An arginine on a loop of the EVE domain-containing protein from Devosia was the landmark of the site addressed here. Around it lay a histidine, lysines and a largely nonpolar patch of valine, alanine, proline and leucine.

The target had the sequence: MATPTCWIGVAAAAHVRVGRQQGFVMFAHGKHSAVKRLQPGDAFAYYSPTETLGGKDAVRRFTAIGTIAEGAPEPSAMMGTTEAWMRRAHYLDAQEADIYLLLPQLDFVSDPGHWGMYFRKSLFSVSAADFSRIAAAMGVGQHFNFGD

The starting binder was a 125-residue nanobody: QVQLQESGGGLVQAGGSLRLSCAASGRTFSLETMGWFRQAPGKEREFVATIILDDGFTYYTDSVKGRFTISRDNAKNTVYLQMNSLKPDDTAVYYCAADKFDMYYFTEADQWLYWGQGTQVTVSS

Co-folded model of the target and the binder:
Amino acid sequence: MATPTCWIGVAAAAHVRVGRQQGFVMFAHGKHSAVKRLQPGDAFAYYSPTETLGGKDAVRRFTAIGTIAEGAPEPSAMMGTTEAWMRRAHYLDAQEADIYLLLPQLDFVSDPGHWGMYFRKSLFSVSAADFSRIAAAMGVGQHFNFGD
Amino acid sequence: QVQLQESGGGLVQAGGSLRLSCAASGRTFSLETMGWFRQAPGKEREFVATIILDDGFTYYTDSVKGRFTISRDNAKNTVYLQMNSLKPDDTAVYYCAADKFDMYYFTEADQWLYWGQGTQVTVSS
Repeated sequence: MATPTCWIGVAAAAHVRVGRQQGFVMFAHGKHSAVKRLQPGDAFAYYSPTETLGGKDAVRRFTAIGTIAEGAPEPSAMMGTTEAWMRRAHYLDAQEADIYLLLPQLDFVSDPGHWGMYFRKSLFSVSAADFSRIAAAMGVGQHFNFGD
Repeated sequence: QVQLQESGGGLVQAGGSLRLSCAASGRTFSLETMGWFRQAPGKEREFVATIILDDGFTYYTDSVKGRFTISRDNAKNTVYLQMNSLKPDDTAVYYCAADKFDMYYFTEADQWLYWGQGTQVTVSS
């Protein structure tokens, strides 16, 4: 049985709320190749730099966390007429976590003075250890046990 | 390590059309996104449009939606900006930009790694 991959998706807070309300994830603006990398049981957390895509209203928090549900990738019309893809997800009832409180703890942020560079990519994986720190900050650390 | 060369700028009457090109050279295989910014005199450089090179996903600033179209020719490492229904307010230096990431902060000029030298577009009333 493979160890789950732990994903960070970078998305606007408004987009995350829609996905949470409707029970899906759409990473990297719904790019099919990105969504196909996800497997049922993988863990995910959303980081939201801003309230809206292209907007200036700063958020800078982890805004949602959960696991990828059973089922195949599904097409969505959410991004207009362009083919976009999503997966079903189980969202946890979590608190949002300010990135600045987490920066000293995250191993993948090796240069905290330039931490933004590590969040420039729309979807990326992190270690189970770093994911657990995010989960703990979001008040749901007990839901994630990767055998450490 | 990547050079960007814009072309196609010029003088055009309001209501007219213009097509800008941006050819990339160097380590172009590392690029995931390209885009266009513009800067009018006395204003900050503002985002116009972007395209993700592998899947063709596009995004536009509101003021150009329905009038401008960004496209790519990956075989030529070139992106285009087709500008229709031009207005005097579109007068600016247009800059091509590129980056190695499919990134969230694409509307922020300081987040882009590579830049062209710019091409002037002037729309007369």

Residues are numbered sequentially along each chain, not by an antibody scheme. At the start, the nanobody's CDR3 reached target R120 and the nonpolar patch, while CDR2 met target H29, K31 and L53. Each round introduced replacements into the template, the best design up to that point. All structures and effects were obtained by computation, and none was measured in an experiment.

In round 1, the binder bearing F101D was predicted to engage the target more tightly than the starting template did. The CDR3 phenylalanine had simply rested against target R120. Aspartate kept that contact, added a salt bridge to the arginine and reached target K121, suggesting that a carboxylate suited this basic loop better than a ring. F101D entered the template.

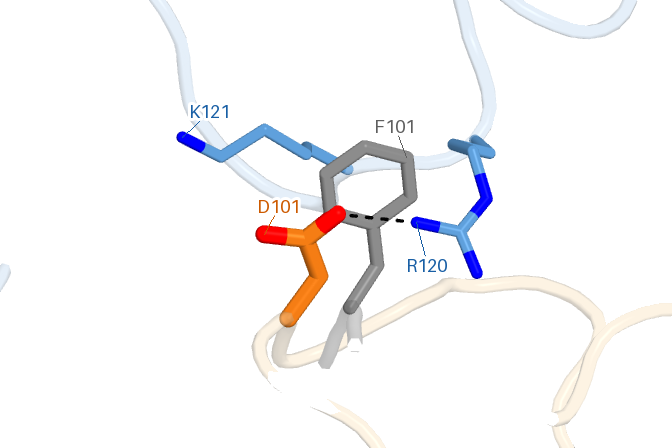
Binder replacement F101D beside target R120 and K121, with the old side chain in gray, the new one in orange and target residues in blue. In every panel, a dashed line is a polar contact in that particular model; only those that persist from model to model count as bonds in the text.

For Y59N, in round 2, the computation gave much weaker binding. The CDR2 tyrosine had lain against target L53, and with asparagine the binder could not be placed reliably. A short polar amide probably could not cover the leucine as the ring had.

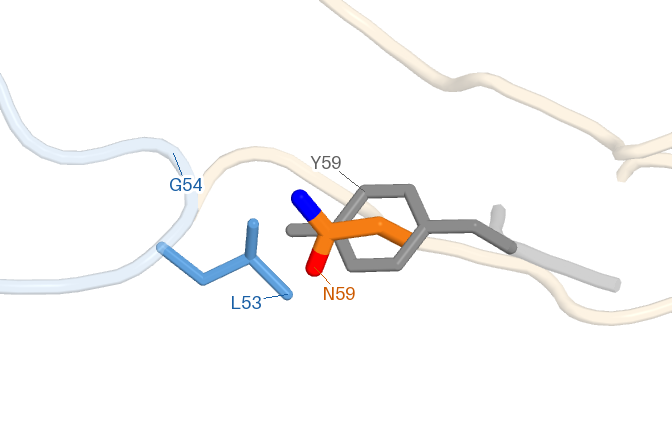
Binder replacement Y59N near target L53 and G54.

In round 3, our model estimated that F57M/D101Q greatly diminished binding. In the template, binder F57 in CDR2 touched target H29, M79 and T82, while binder D101 paired with target R120. The variant had no dependable pose. Loss of either the ring or the charge could have been responsible, and the pair was discarded.

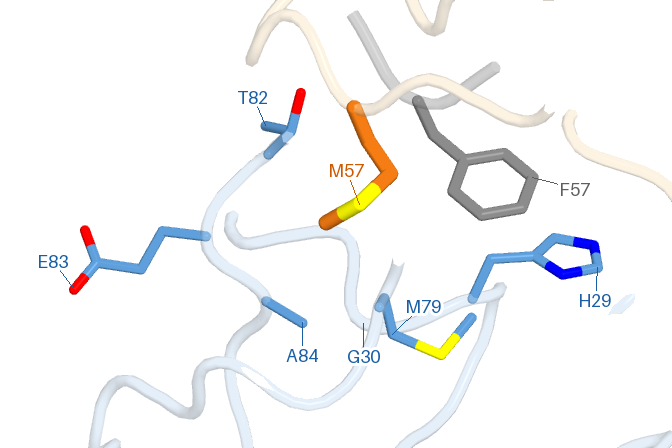
Binder replacement F57M among target residues including H29, M79 and T82.

With Y59D, in round 4, the design likely ranked far below the template as a binder. Its position on the target was again uncertain. Aspartate, like asparagine, offers little nonpolar surface to target L53, which plausibly explains why neither could stand in for tyrosine.

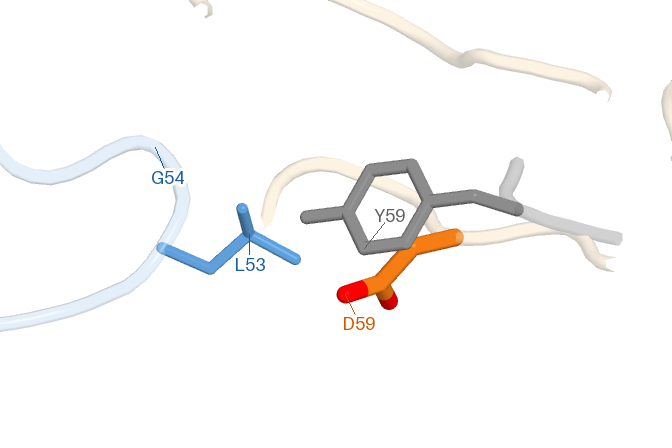
Binder replacement Y59D near target L53 and G54.

The binder bearing I52L, in round 5, was predicted to engage the target less tightly than the template did. The CDR2 isoleucine had only grazed target K31, whereas leucine settled against target H29, and binder D102 gained a hydrogen bond to target S122. These contacts did not explain the decline. Isoleucine stayed.

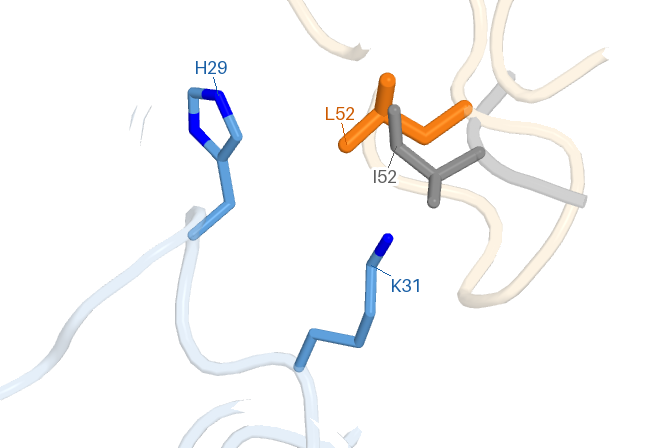
Binder replacement I52L beside target H29 and K31.

For D101W, in round 6, computed binding was much weaker. Tryptophan removed the carboxylate that had paired with target R120, and no trustworthy complex emerged. Since the starting phenylalanine had been accommodated here, the greater bulk of the indole may have added to the cost of losing the charge.

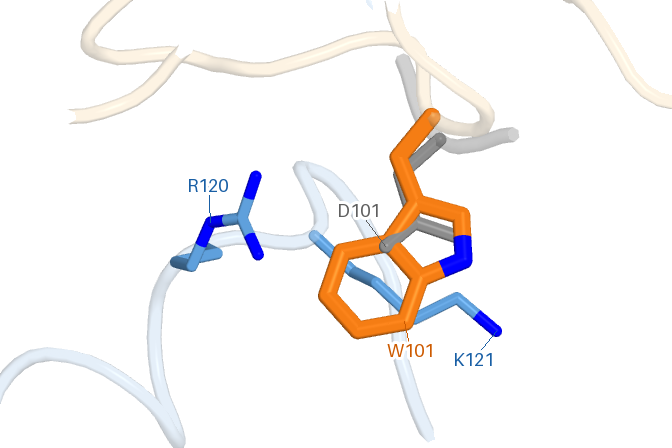
Binder replacement D101W beside target R120 and K121.

In round 7, our model estimated that Y104N sharply diminished binding. This CDR3 tyrosine had nestled among target V10, A11, A12, P49 and L53, hydrogen bonding to target T50 and, backbone to backbone, to target R120. The asparagine variant could not be positioned with confidence, presumably because its side chain was too small and polar for the patch.

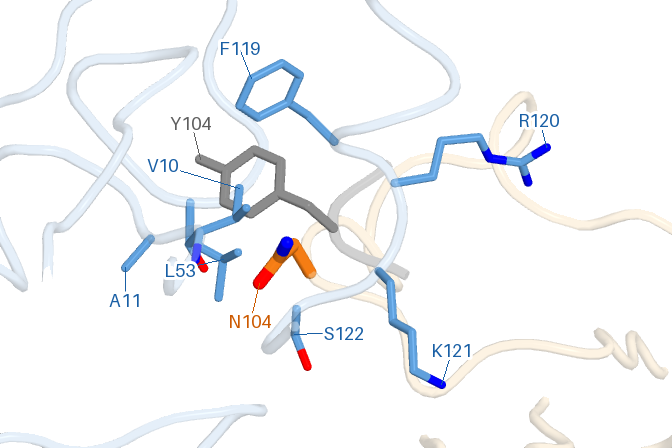
Binder replacement Y104N with target residues including V10, A11, L53 and R120.

With D101S, in round 8, the design was expected to rank below the template as a binder. Serine made a hydrogen bond to target R120 in place of the salt bridge and no longer touched target K121. Neighboring binder D102 lost its salt bridge to target K31 and a backbone hydrogen bond to target S122, although binder Y59 gained a hydrogen bond to the backbone of target L53. Polarity alone appeared to be an incomplete substitute for charge, and D101 was retained.

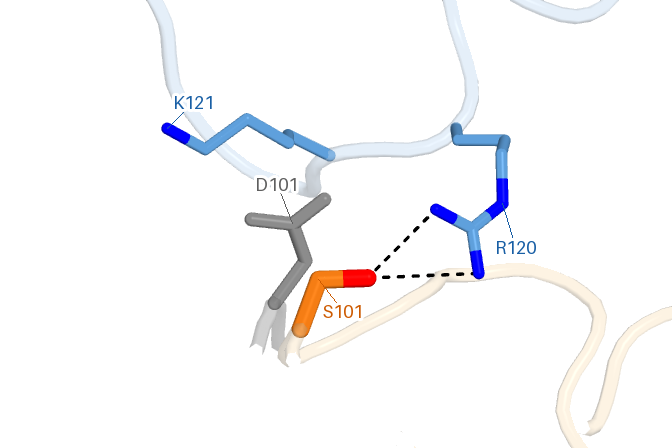
Binder replacement D101S beside target R120 and K121.

In round 9, the binder bearing D99S was predicted to hold the target less tightly than the template did. Binder D99, also in CDR3, had formed its own salt bridge with target R120, whereas serine found no lasting partner. The nanobody shifted, and its Y59 came away from target L53. The salt bridge may therefore have helped to orient the whole binder.

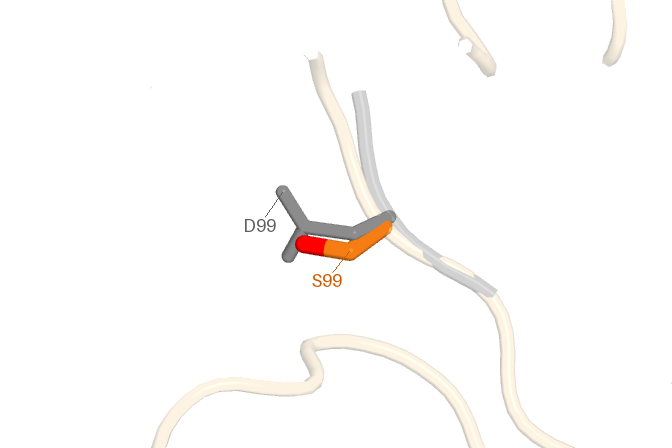
Binder replacement D99S, with the old binder overlaid on the new pose and no target residue near enough to be drawn.

For M103F, in round 10, the computation gave tighter binding. Both side chains lay against target R120 from CDR3, but a flat ring may make a better partner for arginine than a flexible thioether chain. Elsewhere, binder Y59 gained a hydrogen bond to the backbone of target L53, binder D102 gained one to target S122, and binder Y104 pressed against target T50. M103F joined F101D in the template.

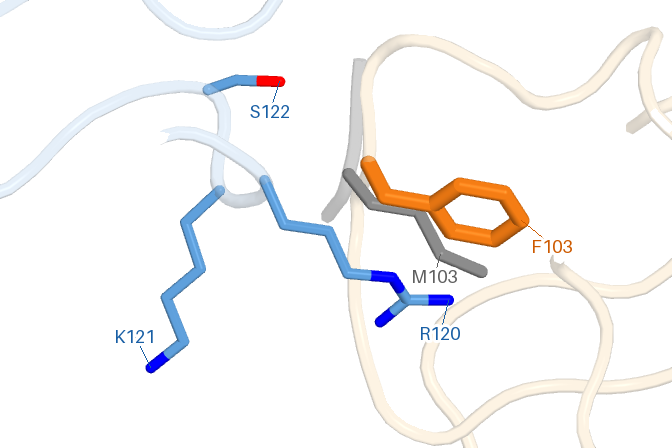
Binder replacement M103F beside target R120, K121 and S122.

In round 11, our model estimated that Y59N/F103Y greatly diminished binding. Binder Y59 had covered target L53 and bonded to its backbone, while binder F103 had leaned on target R120. No reliable arrangement was found for the variant. Because Y59N alone had been very costly in an earlier template, it could account for this result, leaving the effect of F103Y unknown.

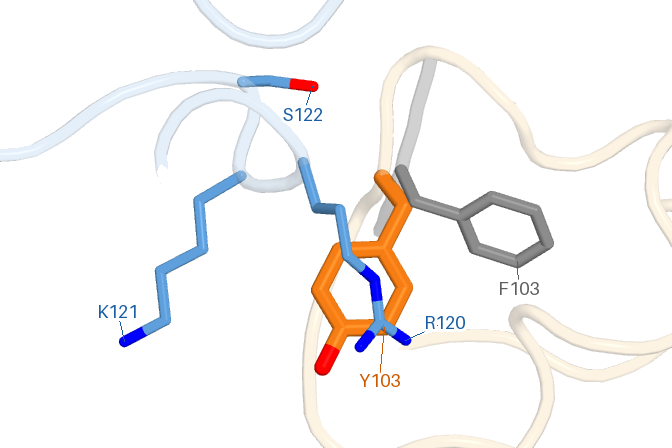
Binder replacement F103Y beside target R120, K121 and S122.

With D55W, in round 12, the design was expected to rank about level with the template as a binder. The CDR2 aspartate had touched target K31, and tryptophan spread across target H29, G30, K31 and E83. Binder D54 gained a salt bridge to target K31, but binder D102 lost its own, along with a hydrogen bond to target H29. Gains and losses apparently cancelled, and the template was unchanged.

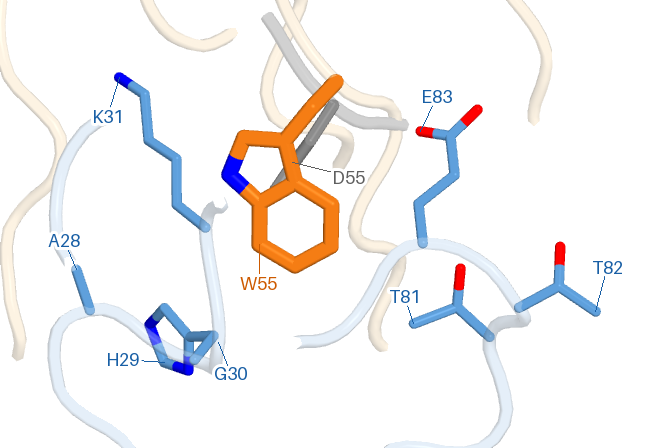
Binder replacement D55W among target residues including H29, G30, K31 and E83.

The binder bearing F103E, in round 13, was predicted to engage the target far less tightly than the template did. The ring against target R120 was gone, and the pose became uncertain. Although glutamate can pair with arginine, position 103 seemed to need the nonpolar surface that methionine and phenylalanine supplied. Another acid near binder D99, D101 and D102 may also have caused repulsion.

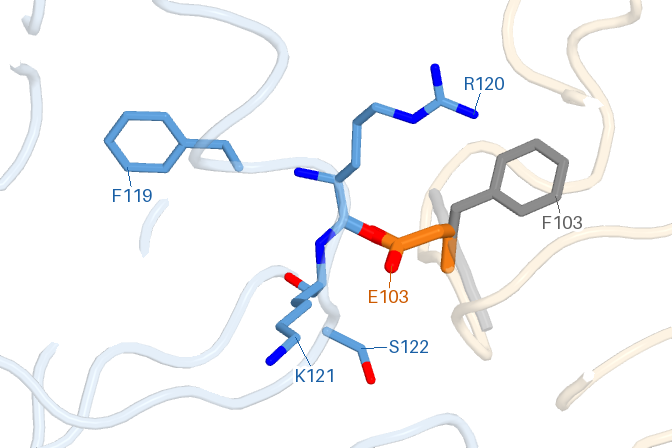
Binder replacement F103E beside target F119, R120, K121 and S122.

For Y104L, in round 14, computed binding was much weaker. Tyrosine had filled the patch around target V10, P49 and L53 and bonded to target T50, whereas leucine yielded no convincing complex. Taken with the asparagine result, this suggested that hydrophobicity was insufficient without the tyrosine's reach, flat shape or hydroxyl.

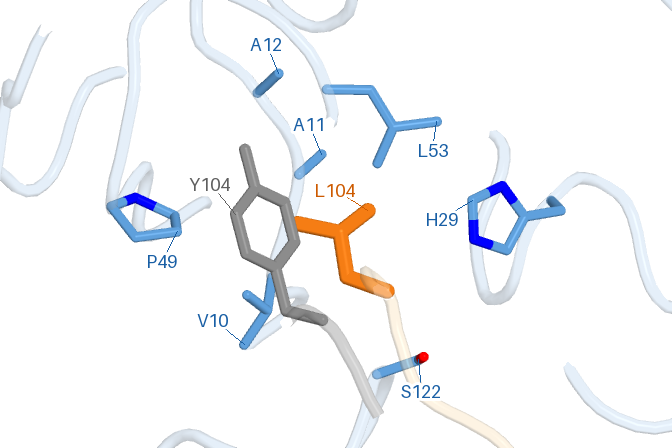
Binder replacement Y104L among target residues including V10, A11, A12, P49 and L53.

In round 15, our model estimated that I52D/Y105L greatly boosted binding. Binder D52 kept the isoleucine's contact with target H29 and added a salt bridge to target K31. In CDR3, Y105 had rested on target P49, which leucine only brushed. Binder Y59 now reached target G54, and binder F103 gained a backbone hydrogen bond to target S122. Binder Y104 gained a hydrogen bond to the backbone of target T52, while giving up its packing against target T50 and its backbone bond to target R120. The new salt bridge was an attractive explanation, but neither replacement was tested alone. Both entered the template.

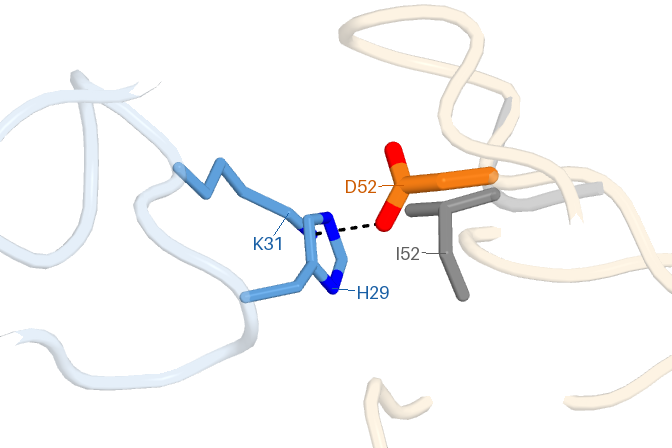
Binder replacement I52D beside target H29 and K31.

With Y104F, in round 16, the design was predicted to rank roughly alongside the template as a binder. Phenylalanine preserved the contacts with target V10, A11, A12, P49 and L53 but lost the hydrogen bonds to target T50 and T52. The aromatic ring, more than the hydroxyl, thus appeared to be what asparagine and leucine had lacked. The template kept tyrosine.

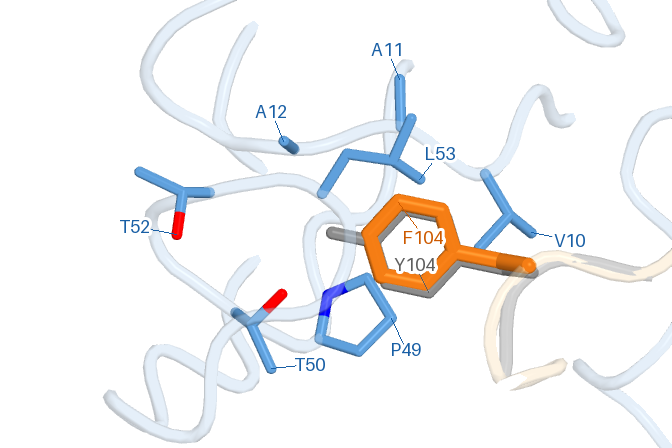
Binder replacement Y104F among target V10, A11, A12, P49, T50, T52 and L53.

In round 17, the binder bearing F103L was predicted to engage the target far less tightly than the template did. Leucine still touched target R120, but the backbone hydrogen bond to target S122 disappeared. A branched side chain may have fitted the arginine less well than a ring and displaced the backbone, though the contacts only partly explained so large a decline.

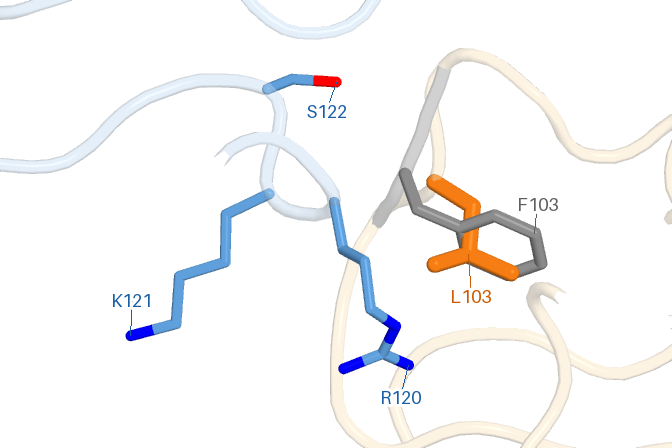
Binder replacement F103L beside target R120, K121 and S122.

The best design overall was the template from round 15, which carried I52D/F101D/M103F/Y105L and was predicted to bind far better than the starting nanobody.

Its sequence was: QVQLQESGGGLVQAGGSLRLSCAASGRTFSLETMGWFRQAPGKEREFVATIDLDDGFTYYTDSVKGRFTISRDNAKNTVYLQMNSLKPDDTAVYYCAADKDDFYLFTEADQWLYWGQGTQVTVSS

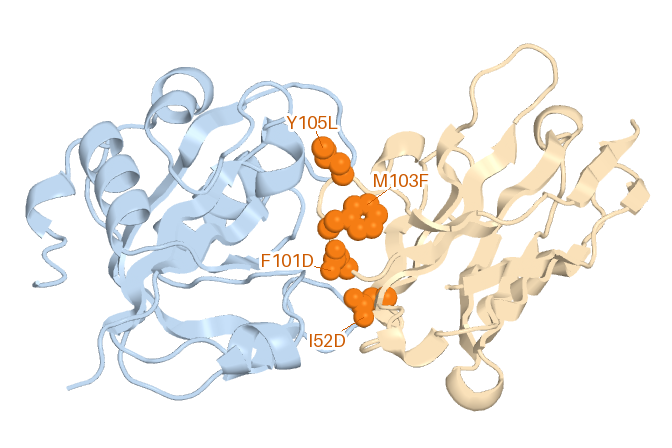
The whole final complex, with the target in pale blue, the binder in pale orange and the side chains changed by I52D/F101D/M103F/Y105L as orange spheres.

Taken together, the predictions favored a binder that met this target's basic loops with aspartates and its nonpolar surfaces with aromatic rings. Target R120 was best served by aspartates at binder positions 99 and 101 and phenylalanine at 103, with binder D102 linking target K31 and S122. The nonpolar patch called for tyrosine or phenylalanine at binder position 104, and target L53 for tyrosine at binder position 59. Binder D52, facing target K31, was favored in combination with L105, while extra bulk at binder position 55 brought no clear benefit. The binder changes to avoid were short polar side chains at 59, leucine at 52, loss of the acid at 99 or 101, glutamate or leucine at 103, and loss of the ring at 104.